Engineer: The target is a UPF0033 domain-containing protein from Betaproteobacteria: MSEPHSDETLDVIGLNCPMPILRAKKALAAMEAGKILKVLATDKNAPDDFAAFCRQTGHQLLQVHNGEDGVMQMWVKHR

The starting binder is a nanobody: QVQLQESGGGLVQAGGSLRLSCAASERLDSNYSVGWFRQAPGREREFLAQISWGTGRKYYAESVKDRTTISRDNAKNTVYLEMNNLNADDTGIYFCAAILYGFIGKESRFAYWGQGTQVTVSS

A model of the two together, with the target as the first chain:
């Protein structure tokens, strides 16, 4: 099945708070406005942390998908 | 600064296999991933596969995942690419490259590149 569009993918599997956010912030800073970053994470706090991060920065958390393998997928659109 | 050297290219018969090696000039830390790209004449460079040095996690381009294996040997500081069932479209220059901080498959994010090794598939 196809997944939502993404322009770049960031692997932060195995990293725990605050590292997923710090890596995503760095990745988004290197991307153009309107581009979409797909983030792969295993920290159970990541969806909540990314929601808060997006509210604080103006980025958009478009979708969260929780995989059966324990890998969460998050699509973040750069403001 | 990491330097990368590819080896193992050459002439291969259609239907055959290749095994390429990428030796790094120094020990890679867990933040690196090493990937393989190829460039056919007149085409843009195409991502094939990458492997995370820290976790061993592998990612493959959909177009080649059924016949491609990436692996690493940490003791030799070397990454390998195996590809089976070759055809003429697999002819090109194969590059290894290194990337930091978790990006997957995006050519512009790879910071260190080898010089490339030619693979030619005869029909």
């Amino acid at each position: 099945m196809s997944e939502p569009h993404s322009d770049e993918t960031l692997d932060v599997i195995g990293l725990n708070c605050p590292m997923p956010i710090l890596r995503a912030k760095k990745a988004l800073a290197a991307m153009e406005a309107g581009k979409i970053l797909k983030v792969l994470a295993t920290d159970k706090n990541a969806p909540d942390d990314f929601a808060a991060f997006c509210r604080q920065t103006g980025h958009q958390l478009l979708q969260v998908h929780n995989g059966e393998d324990g890998v969460m997928q998050m699509w973040v659109k750069h403001r | 600064q990491v330097q990368l050297q590819e080896s193992g290219g050459g002439l291969v018969q259609a239907g055959g296999s290749l095994r390429l090696s990428c030796a790094a000039s120094e020990r890679l830390d867990s933040n690196y991933s090493v990937g393989w790209f190829r460039q056919a004449p007149g085409r843009e460079r195409e991502f094939l596969a990458q492997i995370s040095w820290g976790t061993g996690r592998k990612y493959y381009a959909e177009s080649v995942k059924d016949r491609t294996t990436i692996s690493r040997d940490n003791a030799k500081n070397t990454v390998y690419l195996e590809m089976n069932n070759l055809n003429a479209d697999d002819t090109g220059i194969y590059f290894c490259a290194a990337i930091l901080y978790g990006f997957i498959g995006k050519e512009s994010r790879f910071a260190y590149w080898g010089q490339g090794t030619q693979v030619t598939v005869s029909s």

Where do they meet?

Analyst: Numbering each chain sequentially, without an antibody scheme, the site covers the target's strand from Glu8 to Asp11, nearby Ile13 and Leu40, and a helix bearing Arg23, Lys26, Ala27 and Ala30. The binder's CDR3 pairs backbone to backbone with the strand and also reaches the helix. CDR2 lies against Asp11, Ile13 and Leu40, and CDR1 hydrogen-bonds to Arg23. All structures and binding effects here are computed rather than measured.

Engineer: True or false: relative to the start, Phe103Tyr in the binder would favor binding.

Analyst: True, by a large predicted margin. In CDR3, phenylalanine rests against the target's Glu8 and Ala27, whereas tyrosine lies against Leu10 and Ala27. The binder's Arg109 also moves its hydrogen bond from the backbone of target Ala30 to that of Ala27. The ring may sit better between strand and helix. This mutant becomes the baseline, the design we build on and compare against.

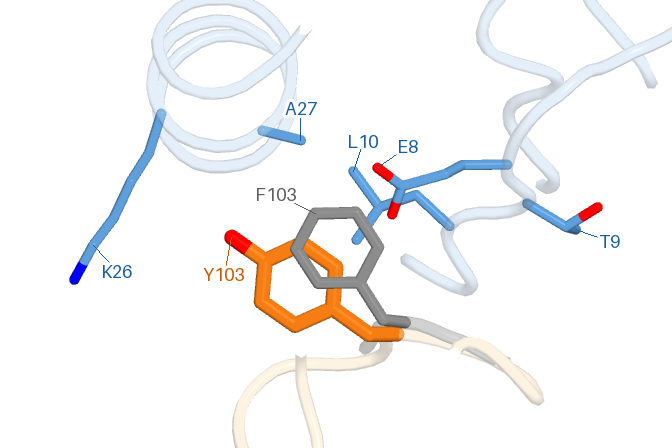
Phe103Tyr, with the old side chain gray, the new one orange, and target Glu8, Leu10, Ala27 and neighbors blue. In every panel, a dashed line is a polar contact in that particular model; the text goes by what most predictions agree on, which may be fewer bonds.

Engineer: I'd welcome your opinion on whether Tyr59Gln, Tyr101Trp and Lys106Arg together push affinity up or down.

Analyst: Far down, the prediction says. In the baseline, CDR2's Tyr59 hydrogen-bonds to target Asp11 and leans on it and Leu40, while CDR3's Tyr101 and Lys106 meet target Arg23 and Glu8, respectively. The mutant cannot be placed reliably, and no single substitution can be blamed.

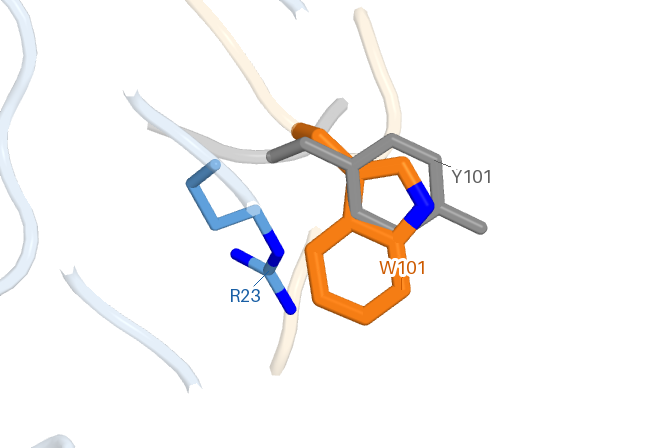
Tyr101Trp near target Arg23, with the mutant laid onto the baseline's pose.

Engineer: Tell me whether Arg109Lys affects binding.

Analyst: It seems to: predicted binding weakens. This CDR3 arginine forms both a salt bridge to target Glu8 and a hydrogen bond to the Ala27 backbone. Lysine only grazes target Ala30, although the binder's Lys106 picks up a bridge to Glu8. Charge alone seems insufficient; arginine's branched tip can probably link strand and helix as lysine's single amine cannot.

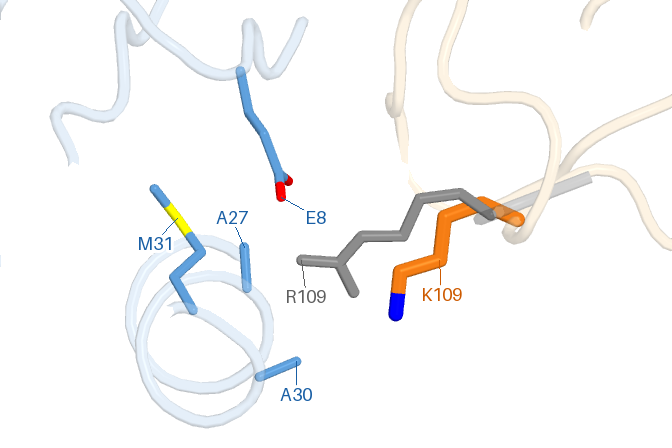
Arg109Lys with target Glu8, Ala27, Ala30 and Met31.

Engineer: Does Lys106Tyr give better affinity than the baseline has?

Analyst: No, much poorer predicted affinity. Lysine lies against target Glu8, and a bulky neutral ring may suit that acidic neighbor badly. With no dependable pose for the mutant, that remains a guess.

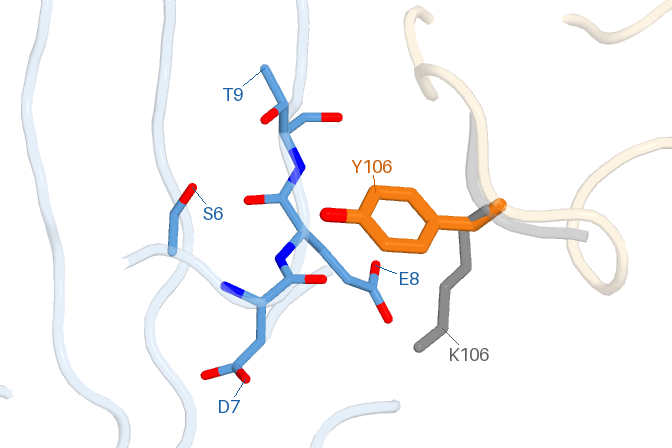
Lys106Tyr with target Ser6, Asp7, Glu8 and Thr9.

Engineer: Would the Ile104Leu mutant bind better or worse than the baseline?

Analyst: Worse, as modelled. Both residues make CDR3's backbone hydrogen bond to target Thr9 and rest against that residue, but leucine loses the contact with Asp11. Isoleucine branches next to the backbone, which favors an extended strand and may support this pairing.

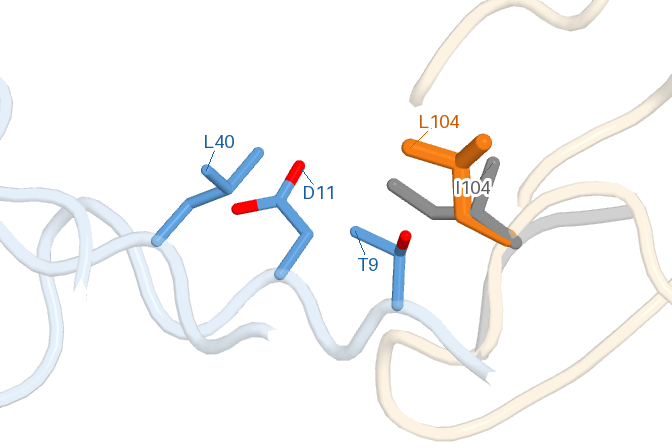
Ile104Leu with target Thr9, Asp11 and Leu40.

Engineer: How would you characterize the impact of Ile99Thr, Glu107Ala and Arg109Gly on the bound state?

Analyst: It is predicted to be destabilized. CDR3 positions 99 and 107 have no lasting target contact before or after, while glycine gives up Arg109's links to target Glu8 and Ala27. The binder's Tyr103 also leaves target Leu10. New bonds from the binder's Leu100 backbone to Arg23 and from Lys106 to Glu8 apparently don't compensate. Losing arginine is a plausible cause, but it isn't isolated here.

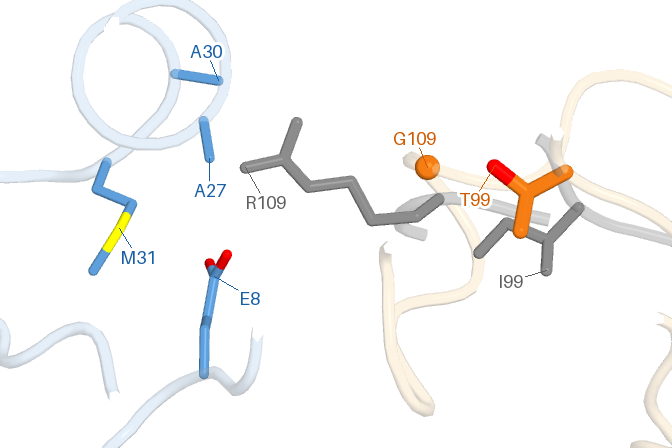
Arg109Gly and Ile99Thr with target Glu8, Ala27, Ala30 and Met31.

Engineer: True or false: Ile104Arg would favor binding.

Analyst: False; it is expected to disfavor binding strongly. Isoleucine sits against target Thr9 and Asp11, whereas the mutant has no trustworthy placement. A long, charged side chain may disturb the strand pairing, even with acidic Asp11 nearby.

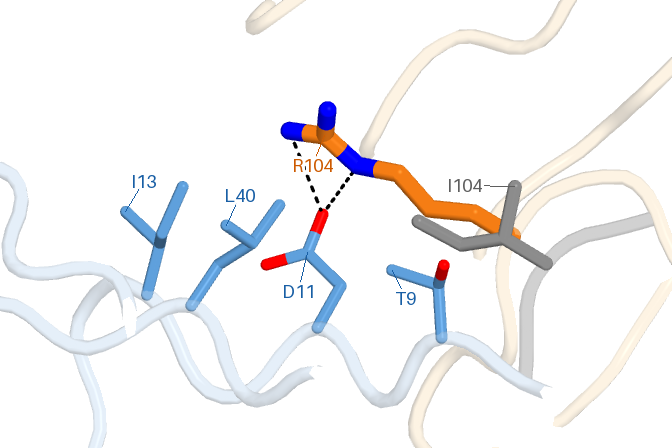
Ile104Arg with target Thr9, Asp11, Ile13 and Leu40.

Engineer: In your opinion, does Tyr101Pro push affinity up or down?

Analyst: Sharply down, by prediction. Tyrosine rests on target Arg23, which proline hardly reaches. Proline also restricts the backbone, perhaps distorting CDR3 just before Gly102 pairs with target Asp11.

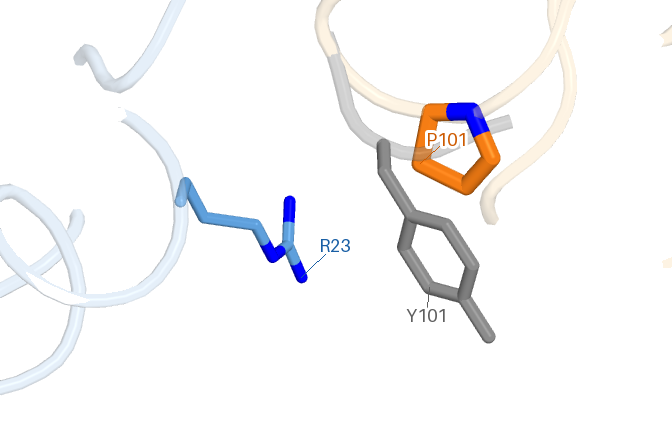
Tyr101Pro with target Arg23.

Engineer: Tell me whether Ser33Gly, Tyr101Asp and Ile104Val together affect binding.

Analyst: They seem to: predicted binding improves greatly. Asp101 keeps the contact with target Arg23, adds a hydrogen bond to it through its own backbone, and brings negative charge to a basic patch. Val104 keeps the pairing and packing with target Thr9 but not the Asp11 contact, so that contact seems dispensable. Position 33, in CDR1, makes no stable contact either way. Credit can't be divided from this mutant, and all three substitutions enter the baseline.

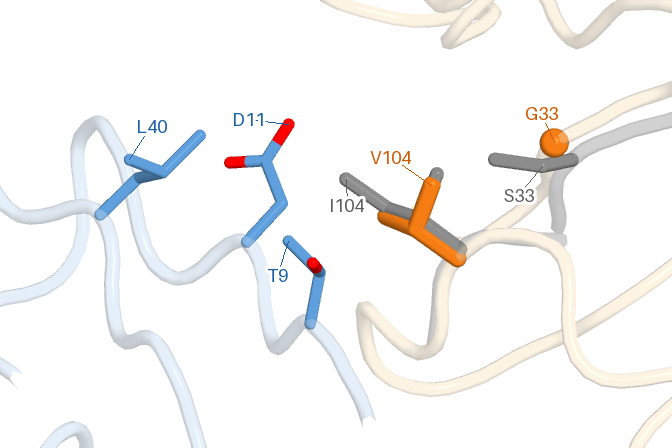
Ile104Val and Ser33Gly with target Thr9, Asp11 and Leu40.

Engineer: Does Thr55Ile give better affinity than this new baseline?

Analyst: No, poorer computed affinity. In CDR2, threonine only brushes target Ile13, while isoleucine settles against it. An added hydrophobic contact would ordinarily seem helpful, so the contacts don't explain the loss.

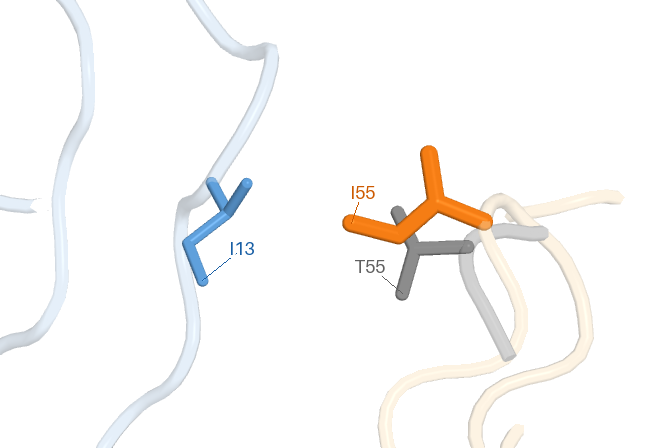
Thr55Ile with target Ile13.

Engineer: Would the Lys58Pro mutant bind better or worse?

Analyst: Neither; predicted binding is about the same. This CDR2 position holds no steady contact with the target as lysine or proline, which may explain the tolerance. The baseline keeps lysine.

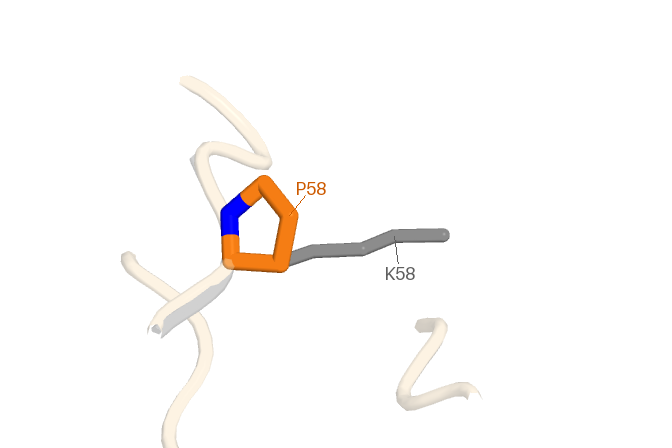
Lys58Pro, with no target residue close enough to draw.

Engineer: What is the impact of Asp101Thr, Val104Asn and Lys106His on the bound state?

Analyst: The modelled bound state is greatly destabilized. The original CDR3 residues meet target Arg23, Thr9 and Glu8, respectively, and the mutant's pose is uncertain. Removing complementary charges along with a strand-favoring valine could undermine the loop's grip, though their separate effects are unknown.

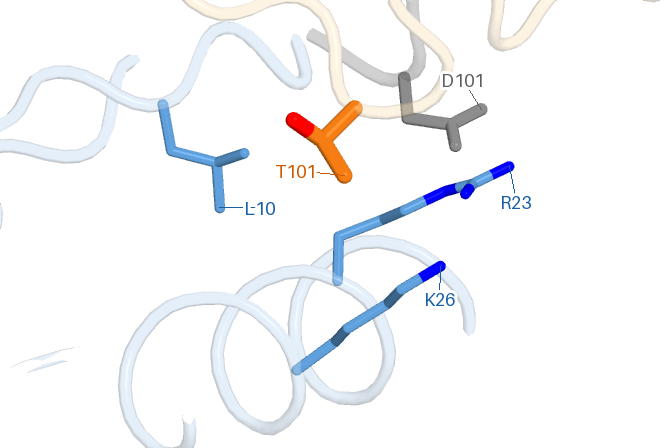
Asp101Thr with target Leu10, Arg23 and Lys26.

Engineer: True or false: Ile99Thr on its own would favor binding.

Analyst: True, according to the prediction. Neither residue steadily touches the target, but the binder's Asp101 exchanges its backbone hydrogen bond to target Arg23 for a salt bridge. The benefit is probably indirect, through the way CDR3 sits. The same substitution appeared earlier in a losing combination, so a group's result needn't apply to each member. Thr99 joins the baseline.

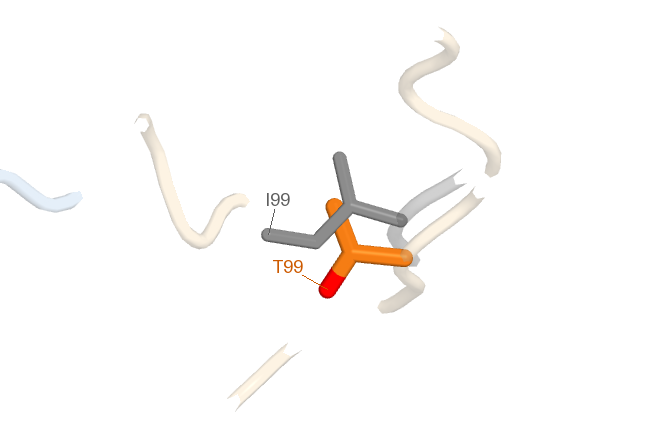
Ile99Thr, with no target residue near enough to show.

Engineer: I'd welcome your view on whether Val104Ile moves affinity up or down.

Analyst: Neither direction, it seems from the prediction. Isoleucine keeps the pairing with target Thr9 and regains the Asp11 contact, while the binder's Lys106 loses a salt bridge to target Glu8. This suggests that the earlier gain owed more to Tyr101Asp or Ser33Gly than to valine, although the background now differs. Valine stays.

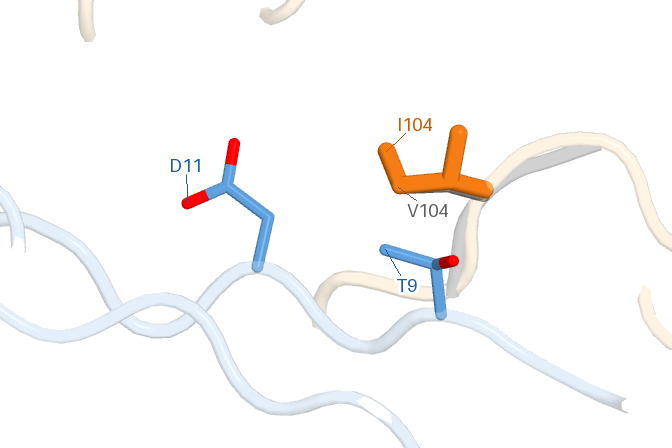
Val104Ile with target Thr9 and Asp11.

Engineer: Tell me whether Tyr103Gly affects binding.

Analyst: It seems to: computed binding weakens greatly. Tyrosine spans target Leu10 and Ala27, whereas glycine merely skims Thr9 and Leu10. The binder's Arg109 gains packing against Ala27, but its Asn31 and Asp101 lose their hold on target Arg23. The ring probably both fills space and braces neighboring contacts.

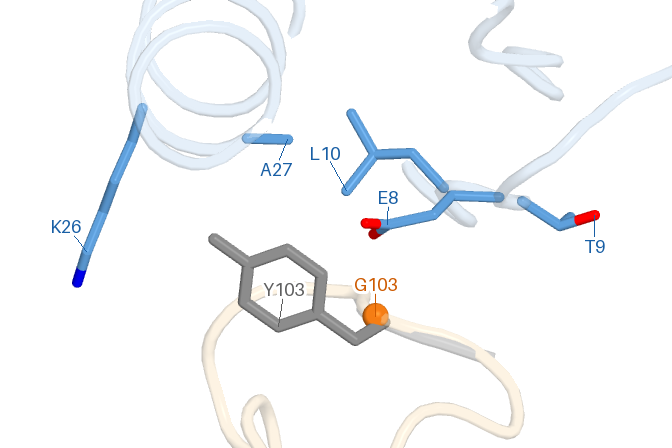
Tyr103Gly with target Glu8, Thr9, Leu10, Lys26 and Ala27.

Engineer: Do Asp101Asn, Tyr103Thr and Arg109Ser give better affinity than the baseline has?

Analyst: No, far poorer predicted affinity. Asn101 lacks aspartate's salt bridges to target Arg23 and Lys26, Thr103 only brushes the target strand, and Ser109 loses the links to Glu8 and Ala27. The binder's Asn31 also releases Arg23, though its Leu100 backbone bonds there and its Arg57 gains contact with target Leu40. Lost charge and lost bulk may both contribute.

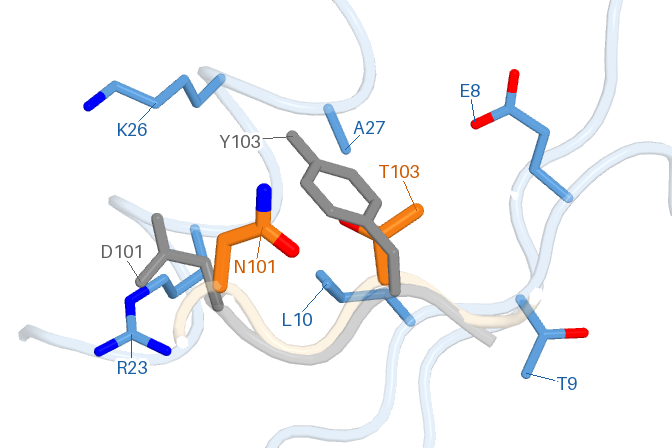
Tyr103Thr and Asp101Asn with target Glu8, Thr9, Leu10, Arg23, Lys26 and Ala27.

Engineer: Which design comes out best overall?

Analyst: The one carrying Ser33Gly, Ile99Thr, Tyr101Asp, Phe103Tyr and Ile104Val. It has a confidently modelled interface and is predicted to bind far better than the start: QVQLQESGGGLVQAGGSLRLSCAASERLDSNYGVGWFRQAPGREREFLAQISWGTGRKYYAESVKDRTTISRDNAKNTVYLEMNNLNADDTGIYFCAATLDGYVGKESRFAYWGQGTQVTVSS

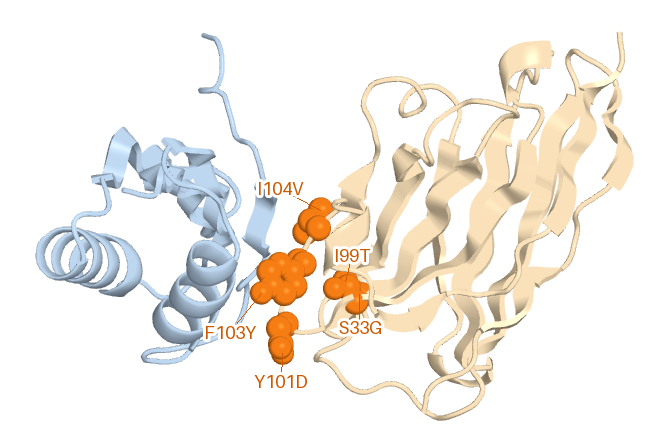
The final complex, with the target pale blue, the binder pale orange, and side chains that differ from the start as orange spheres.

Engineer: So what does this target want from a binder?

Analyst: The predictions favor a CDR3 that pairs with the target's strand while holding its helix. Binder positions 102 and 104 supply the backbone pairing, with valine or isoleucine preferred at 104. Tyrosine at 103 fits against target Leu10 and Ala27. Charges are matched on either side: the binder's Asp101 faces Arg23 and Lys26, apparently helped by Thr99, while its Lys106 and Arg109 face Glu8. Around that core, binder Asn31 meets target Arg23, Arg57 meets Ile13 and Asp69, and Tyr59 meets Asp11 and Leu40, though none of those three is tested alone.

In the binder, the predictions disfavor removing the ring at 103, proline at 101, leucine or arginine at 104, tyrosine at 106, isoleucine at 55, and even a swap as conservative as lysine for Arg109.